Scientist: The binder covers a largely hydrophobic helical stretch and neighbouring loops and strands on a polyketide cyclase from Bacillota, possibly one domain of the full protein.

The target sequence is: MVSVSTFAEFDCDIKYVWQAVTSLTDYSWRSGIKNIIIGKDNKQFDEHTKDGFVTHFKITKFKPYDFYEFDMENDNLTGRWKGKFIFSGGRTFVEFTEEASAKKFYIKPFLKAYLKSQQKIYIADLKKKLEKYSHRRNKK

The starting nanobody is: QVQLVESGGGLVQPGGRLRLSCAASGFTDDDYAIQWYRQSPGTERELVAAIIISSGRMDYGDSVKGRFTISRDNAKTTVYLEMNSLKPEDTATYYCSAFAEMRRYWGRGTQVTVSS

Folding the sequences together gives this model.
Amino acid sequence: MVSVSTFAEFDCDIKYVWQAVTSLTDYSWRSGIKNIIIGKDNKQFDEHTKDGFVTHFKITKFKPYDFYEFDMENDNLTGRWKGKFIFSGGRTFVEFTEEASAKKFYIKPFLKAYLKSQQKIYIADLKKKLEKYSHRRNKK
Amino acid sequence: QVQLVESGGGLVQPGGRLRLSCAASGFTDDDYAIQWYRQSPGTERELVAAIIISSGRMDYGDSVKGRFTISRDNAKTTVYLEMNSLKPEDTATYYCSAFAEMRRYWGRGTQVTVSS
Repeated sequence: MVSVSTFAEFDCDIKYVWQAVTSLTDYSWRSGIKNIIIGKDNKQFDEHTKDGFVTHFKITKFKPYDFYEFDMENDNLTGRWKGKFIFSGGRTFVEFTEEASAKKFYIKPFLKAYLKSQQKIYIADLKKKLEKYSHRRNKK
Repeated sequence: QVQLVESGGGLVQPGGRLRLSCAASGFTDDDYAIQWYRQSPGTERELVAAIIISSGRMDYGDSVKGRFTISRDNAKTTVYLEMNSLKPEDTATYYCSAFAEMRRYWGRGTQVTVSS
């Protein structure tokens, strides 16, 4: 099992961060995602990447503006993603943690670097998505 | 582009031997792994053997340990599966697979039939 965490802060209200992260329909801002197919009970969804991978997700915790958790599974890995959200001093802080296990031994050497790279891309995309909600204005 | 070309399949009697080859091209370095999978009609693909090209680390499915050997040539462009003491239950299509950067590539497969 490998675990990868990242911290980020956003100069905006927590509602915008929460909506961006948890939306299953507003995902065009995410690099590499082709579409998301929502399951029957709204607790399951599949992400289809532009390069043809499908990952199955099941939401396990959903506490608005506080905590979001889901399990994930595809041909290569099983895992869990956790998001913690805190609003303080006019800014939103997040901690995103991904825990995953490779399904085969030959996958293991590639897993941690892959997760780190995907988290970096996700945070960069999320920052770009939320720029328009920034509290600060340039007063020069 | 990544290409995987299998060869060496055929018909063999129980107790016989075969050597499968997988010629791998299109990788820019040795940061990948090669696997042999096999599949019989009506079943899922089964991992037979795998090797991590950079380190040479290898492992085998339980049903073939002690009978099959995976290896690579010195240039690290061809991976072999040496199959000894073949049994009727080893009859399958054998696929070469490559894994790099969490992506998978498949060859077309080669048939191995073990029959008296």

Numbering runs sequentially along each chain, with no antibody scheme. How do they meet?

Colleague: The target's helical surface presents F105, Y106, I107, P109, F110, L111 and Y114, with N76 on a nearby loop and F53 on a strand. All three binder CDRs and part of the framework gather around Y106, which hydrogen bonds to the binder's Y37 and R104. Every structure and outcome here comes from a computer prediction, with nothing measured.

Scientist: What happens with I52P, F99P and E101L together in the binder?

Colleague: A large predicted loss, with no reliable pose. Originally, I52 in CDR2 rests against the target's F105, Y106 and P109, while F99 in CDR3 meets N76, Y106, I107 and F110. E101 only grazes the target. Two prolines could both reduce packing and distort the backbone, but the three effects can't be separated.

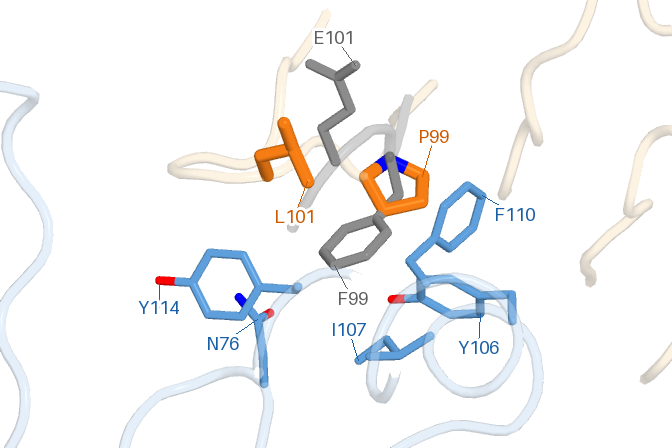
Binder E101L and F99P overlaid on the earlier pose near target Y106, F110 and Y114, with old side chains gray, new ones orange and target residues blue. Throughout, dashed lines are the polar contacts of just the one model drawn; a bond that most other predictions lack is treated as absent in the text.

Scientist: And F99Y alone?

Colleague: That also gives a large predicted loss and an uncertain placement. The substitution adds just a hydroxyl, so I infer that the space among the target's N76, Y106, I107 and F110 lacks room or a hydrogen-bond partner for it.

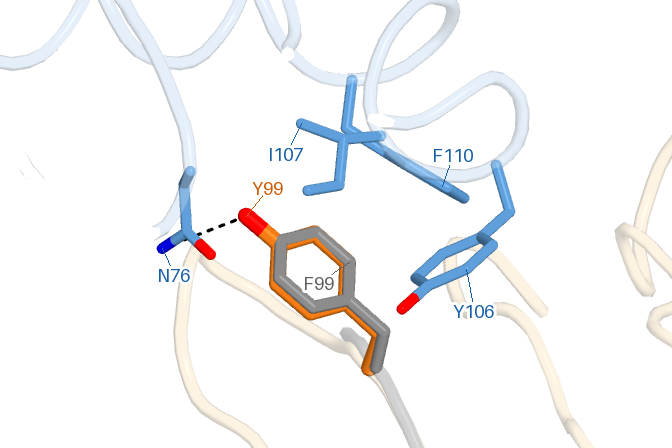
Binder F99Y beside target N76, Y106, I107 and F110.

Scientist: What about A50Y in CDR2?

Colleague: The predicted loss is large, and the mutant finds no settled position. The little alanine lies directly against the target's F105 and Y106, where a tyrosine ring would probably crowd them.

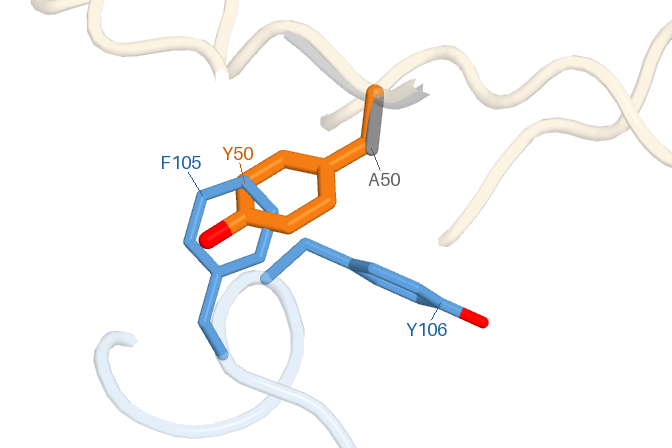
Binder A50Y overlaid on the earlier pose, with target F105 and Y106.

Scientist: How does D59M fare?

Colleague: It brings a large predicted loss, again without a trustworthy pose. D59 in CDR2 touches the target's F105. Methionine might seem a natural neighbour for that ring, so the contact doesn't explain the result.

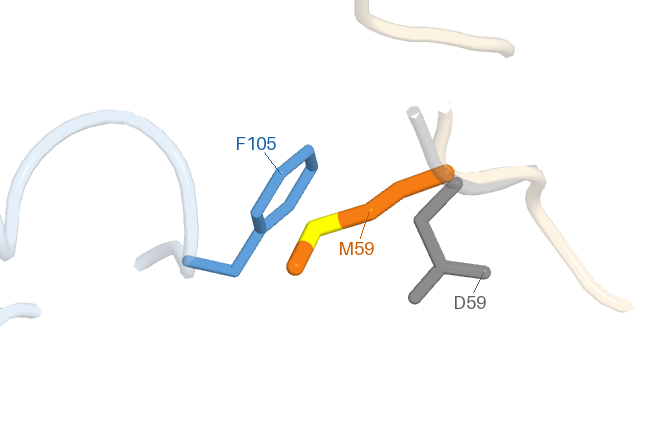
Binder D59M overlaid on the earlier pose, with target F105.

Scientist: What does M102Y do in CDR3?

Colleague: It produces a large predicted loss. Methionine reaches the target's N76, I107, F110, L111 and Y114, but tyrosine keeps only Y114. Elsewhere, the binder's Y37 gains a hydrogen bond to the target's K104, while the binder's R104 stops packing against Y106 and nears that lysine's like charge. The hydroxyl may suit the greasy patch poorly, shifting the binder.

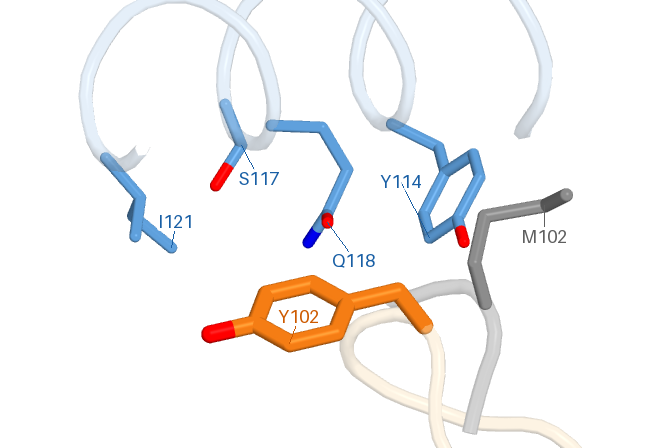
Binder M102Y near target Y114, S117, Q118 and I121, with the old binder overlaid on the new pose.

Scientist: Suppose we combine I52E, D59S and M102E.

Colleague: The prediction is a large loss, with no dependable complex. Two hydrophobic contact residues become charged, one by the target's F105, Y106 and P109, the other by I107, F110 and L111. Burying carboxylates is costly, though this mutant can't apportion blame.

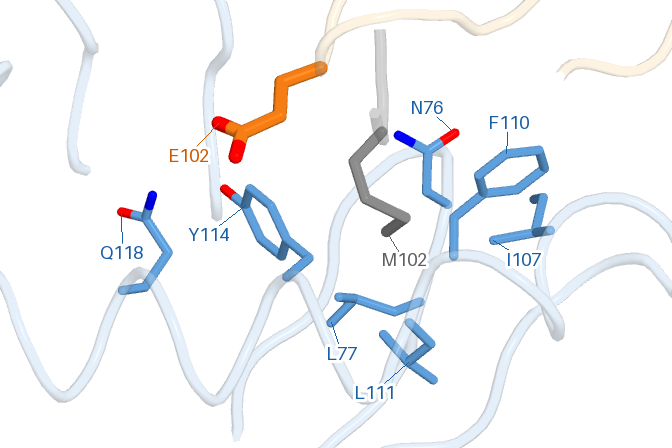
Binder M102E overlaid on the earlier pose, with target residues including I107, F110, L111 and Y114.

Scientist: And M102E by itself?

Colleague: It is enough for a large predicted loss, and the pose remains unresolved. Glutamate would presumably give up water to enter methionine's site, where no positive charge compensates.

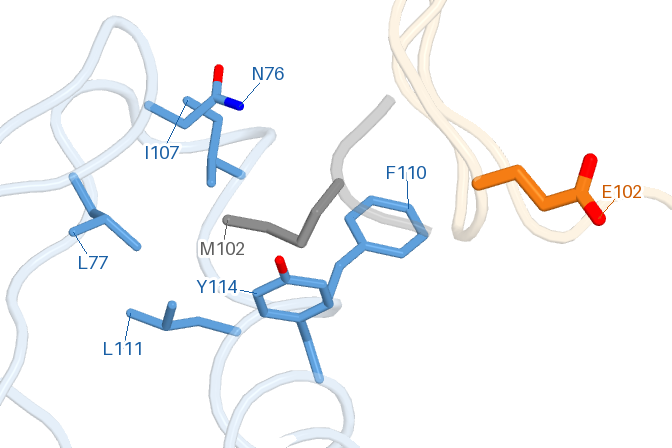
Binder M102E overlaid on the earlier pose, with target N76, L77, I107, F110, L111 and Y114.

Scientist: What about A50Y, M102S and R103H?

Colleague: Together they give a large predicted loss and no convincing pose. A50Y already does that alone. Serine probably also underfills methionine's site, and histidine may not reach the target's F53 as R103 does, but neither is isolated.

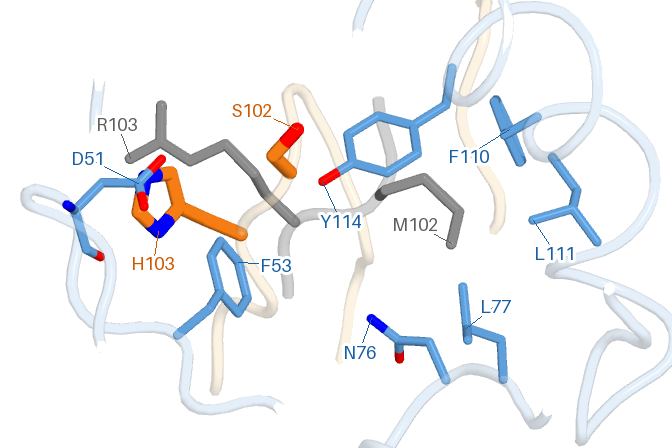
Binder M102S and R103H overlaid on the earlier pose, with target residues including D51, F53 and F110.

Scientist: How about D29N, D31K and M102F?

Colleague: This is a predicted gain, and the mutant becomes the best design so far. F102 retains all of methionine's partners and adds the target's L77, while the binder's R104 gains a hydrogen bond to N76. In CDR1, position 29 makes no lasting contact and 31 only brushes F110, before and after. The nonpolar ring is the likeliest contributor, although three things change at once.

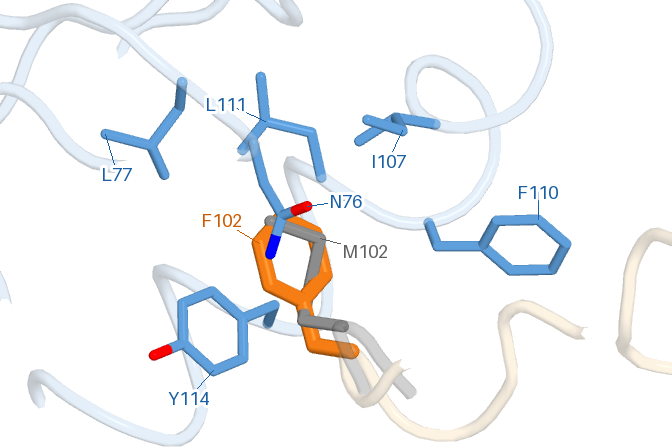
Binder M102F among target N76, L77, I107, F110, L111 and Y114.

Scientist: Building on that, what does A50L do?

Colleague: It causes a large predicted loss. Leucine still touches the target's F105 and Y106, but the binder's Q35 and L47 lose contact with Y106, and Y37 loses its hydrogen bond to it. New packing of the binder's K31 against F110 and R103 against F53 doesn't compensate. As with tyrosine, extra bulk seems to disturb the seating of Y106.

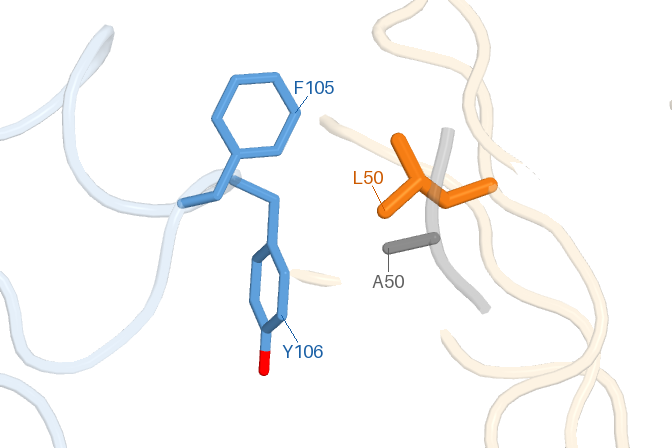
Binder A50L against target F105 and Y106.

Scientist: And reversing one substitution, with F102M?

Colleague: A predicted loss follows. Methionine keeps the other partners but gives up the target's L77. This isolates a benefit of phenylalanine, probably from filling the patch more completely without tyrosine's hydroxyl.

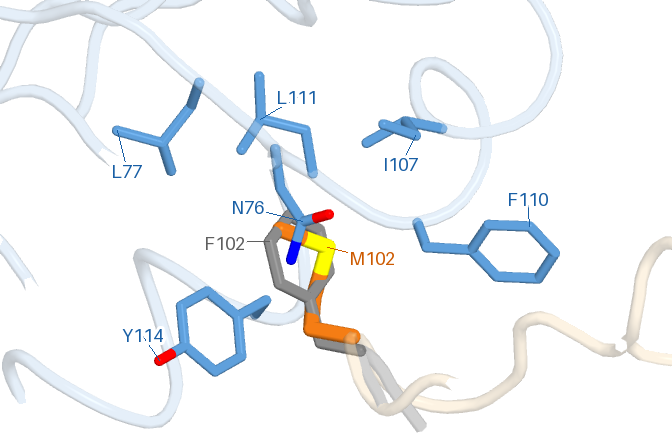
Binder F102M among target N76, L77, I107, F110, L111 and Y114.

Scientist: What about A50V, I52T and R57L, all in CDR2?

Colleague: They add up to a large predicted loss, with the placement in doubt. All three original residues touch the target's F105, and A50 and I52 also meet Y106. Valine adds bulk and threonine adds polarity against those rings, but any of the three could be responsible.

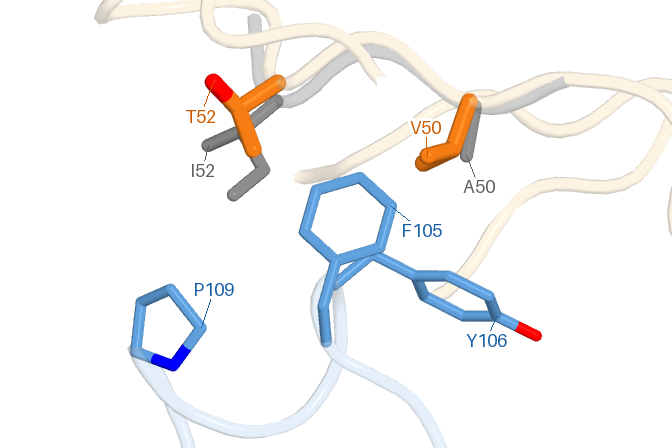
Binder I52T and A50V overlaid on the earlier pose, with target F105, Y106 and P109.

Scientist: What comes of A100Y in CDR3?

Colleague: A predicted gain, so it joins the best design so far. Neither alanine nor tyrosine holds a contact with the target, leaving the improvement unexplained by the interface.

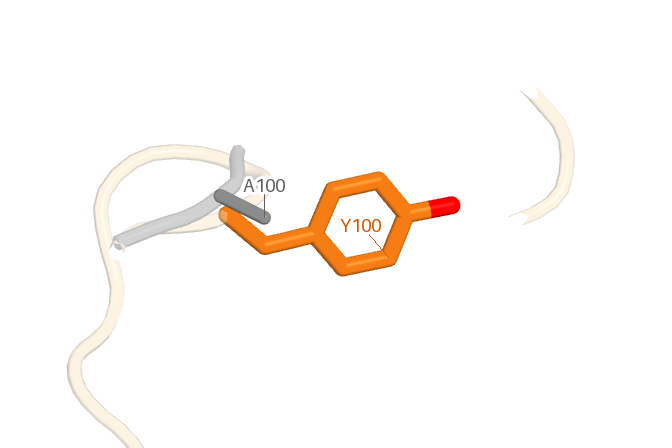
Binder A100Y, with no target residue close enough to draw.

Scientist: And I34M in CDR1?

Colleague: The prediction is essentially unchanged, and I34 stays. Neither side chain engages the target. The binder's R104 loses its packing against Y106, apparently at little cost.

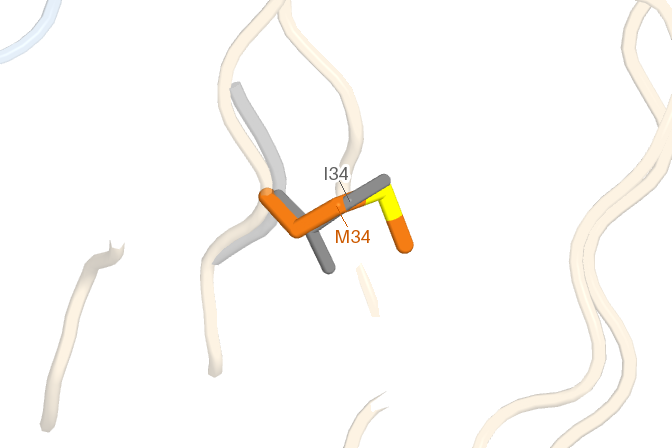
Binder I34M, with no target residue near enough to show.

Scientist: What if K31D and Y100A restore the original residues, alongside R104N?

Colleague: The combination yields a predicted gain and is now the best design so far. N104 in CDR3 keeps arginine's hydrogen bond to the target's N76 but drops both the bond and the packing with Y106. The backbone of the binder's F102 gains a hydrogen bond to N76, while R57 leaves F105. Positions 31 and 100 still have little or no contact. A shorter, neutral side chain may let CDR3 settle against the N76 loop, though R104N isn't tested alone.

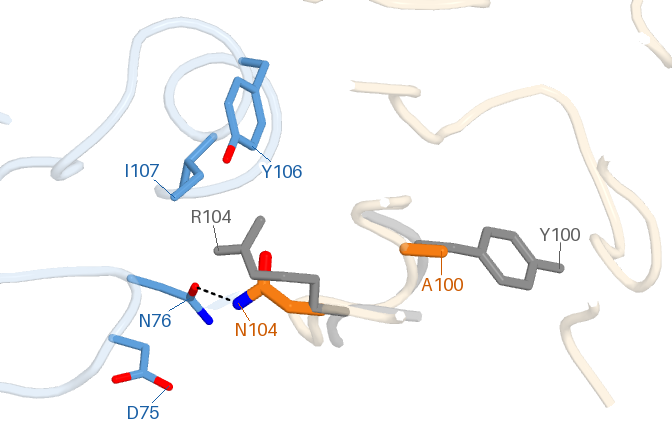
Binder R104N and Y100A, with target D75, N76, Y106 and I107.

Scientist: How does E101G compare?

Colleague: It comes out about level in the prediction, so E101 remains. Neither residue has a steady target contact, which fits the indifference.

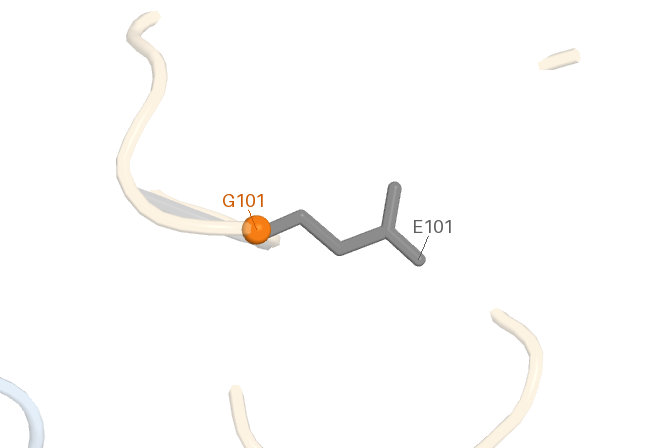
Binder E101G, with no target residue close enough to appear.

Scientist: And F102A, R103K and N104T?

Colleague: That mutant shows a large predicted loss. Alanine keeps only the target's Y114 and loses the backbone bond to N76. R103 has a salt bridge to the target's D51 and lies against F53, whereas lysine merely skims D51. Threonine loses asparagine's hydrogen bond to N76, and the binder's F99 leaves N76 too. Both hydrophobic and polar contacts go, so no single substitution can be blamed.

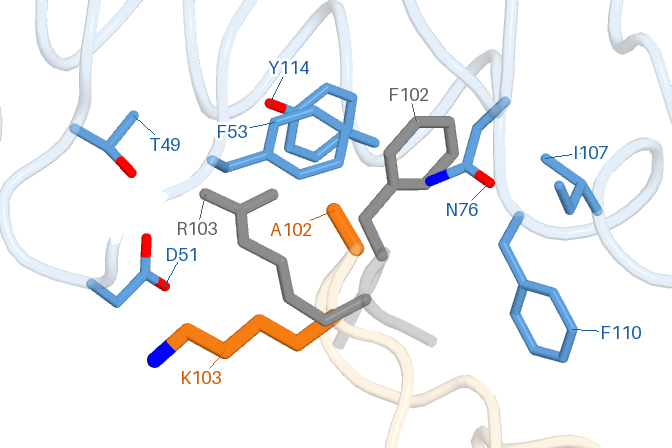
Binder F102A and R103K, with target residues including D51, F53, N76, F110 and Y114.

Scientist: Which design is best overall?

Colleague: The one carrying D29N, M102F and R104N. It has a confidently modelled interface and a large predicted gain over the start, though whether it really binds is unknown.

Its sequence is: QVQLVESGGGLVQPGGRLRLSCAASGFTNDDYAIQWYRQSPGTERELVAAIIISSGRMDYGDSVKGRFTISRDNAKTTVYLEMNSLKPEDTATYYCSAFAEFRNYWGRGTQVTVSS

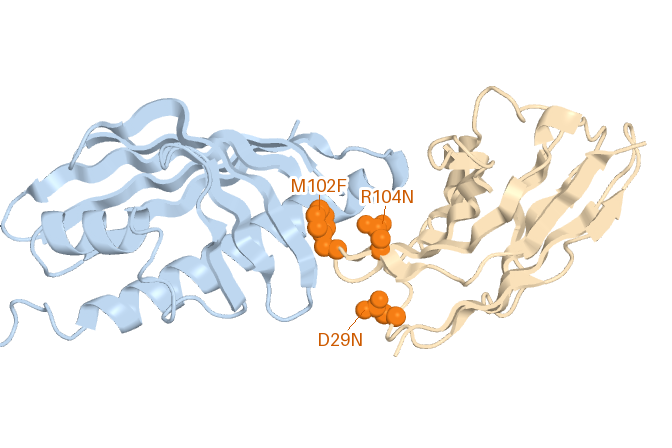
The final complex, with the target pale blue, the binder pale orange and side chains that differ from the start as orange spheres.

Scientist: So what does this target want from a binder?

Colleague: The predictions favor a close fit around the target's Y106, formed by the binder's A33, Q35, L47, A50, I52 and F99, with a hydrogen bond from Y37. Position 50 does best small, and D59 beside the target's F105 is preferred over methionine.

In CDR3, they favor phenylalanine at both 99 and 102, with F102 covering the target's L77, I107, F110, L111 and Y114. At the polar edge, the best design pairs R103 with the target's D51, and both N104 and the F102 backbone with N76, though the individual value of those bonds is untested. Binder positions 34 and 101 tolerate the single substitutions tried.

The predictions argue against bulk at 50, tyrosine at 99 or 102, and negative charge at 102. More tentatively, since these appear only in combinations, they disfavor proline at 52 or 99, polar residues at 52 and small ones at 102.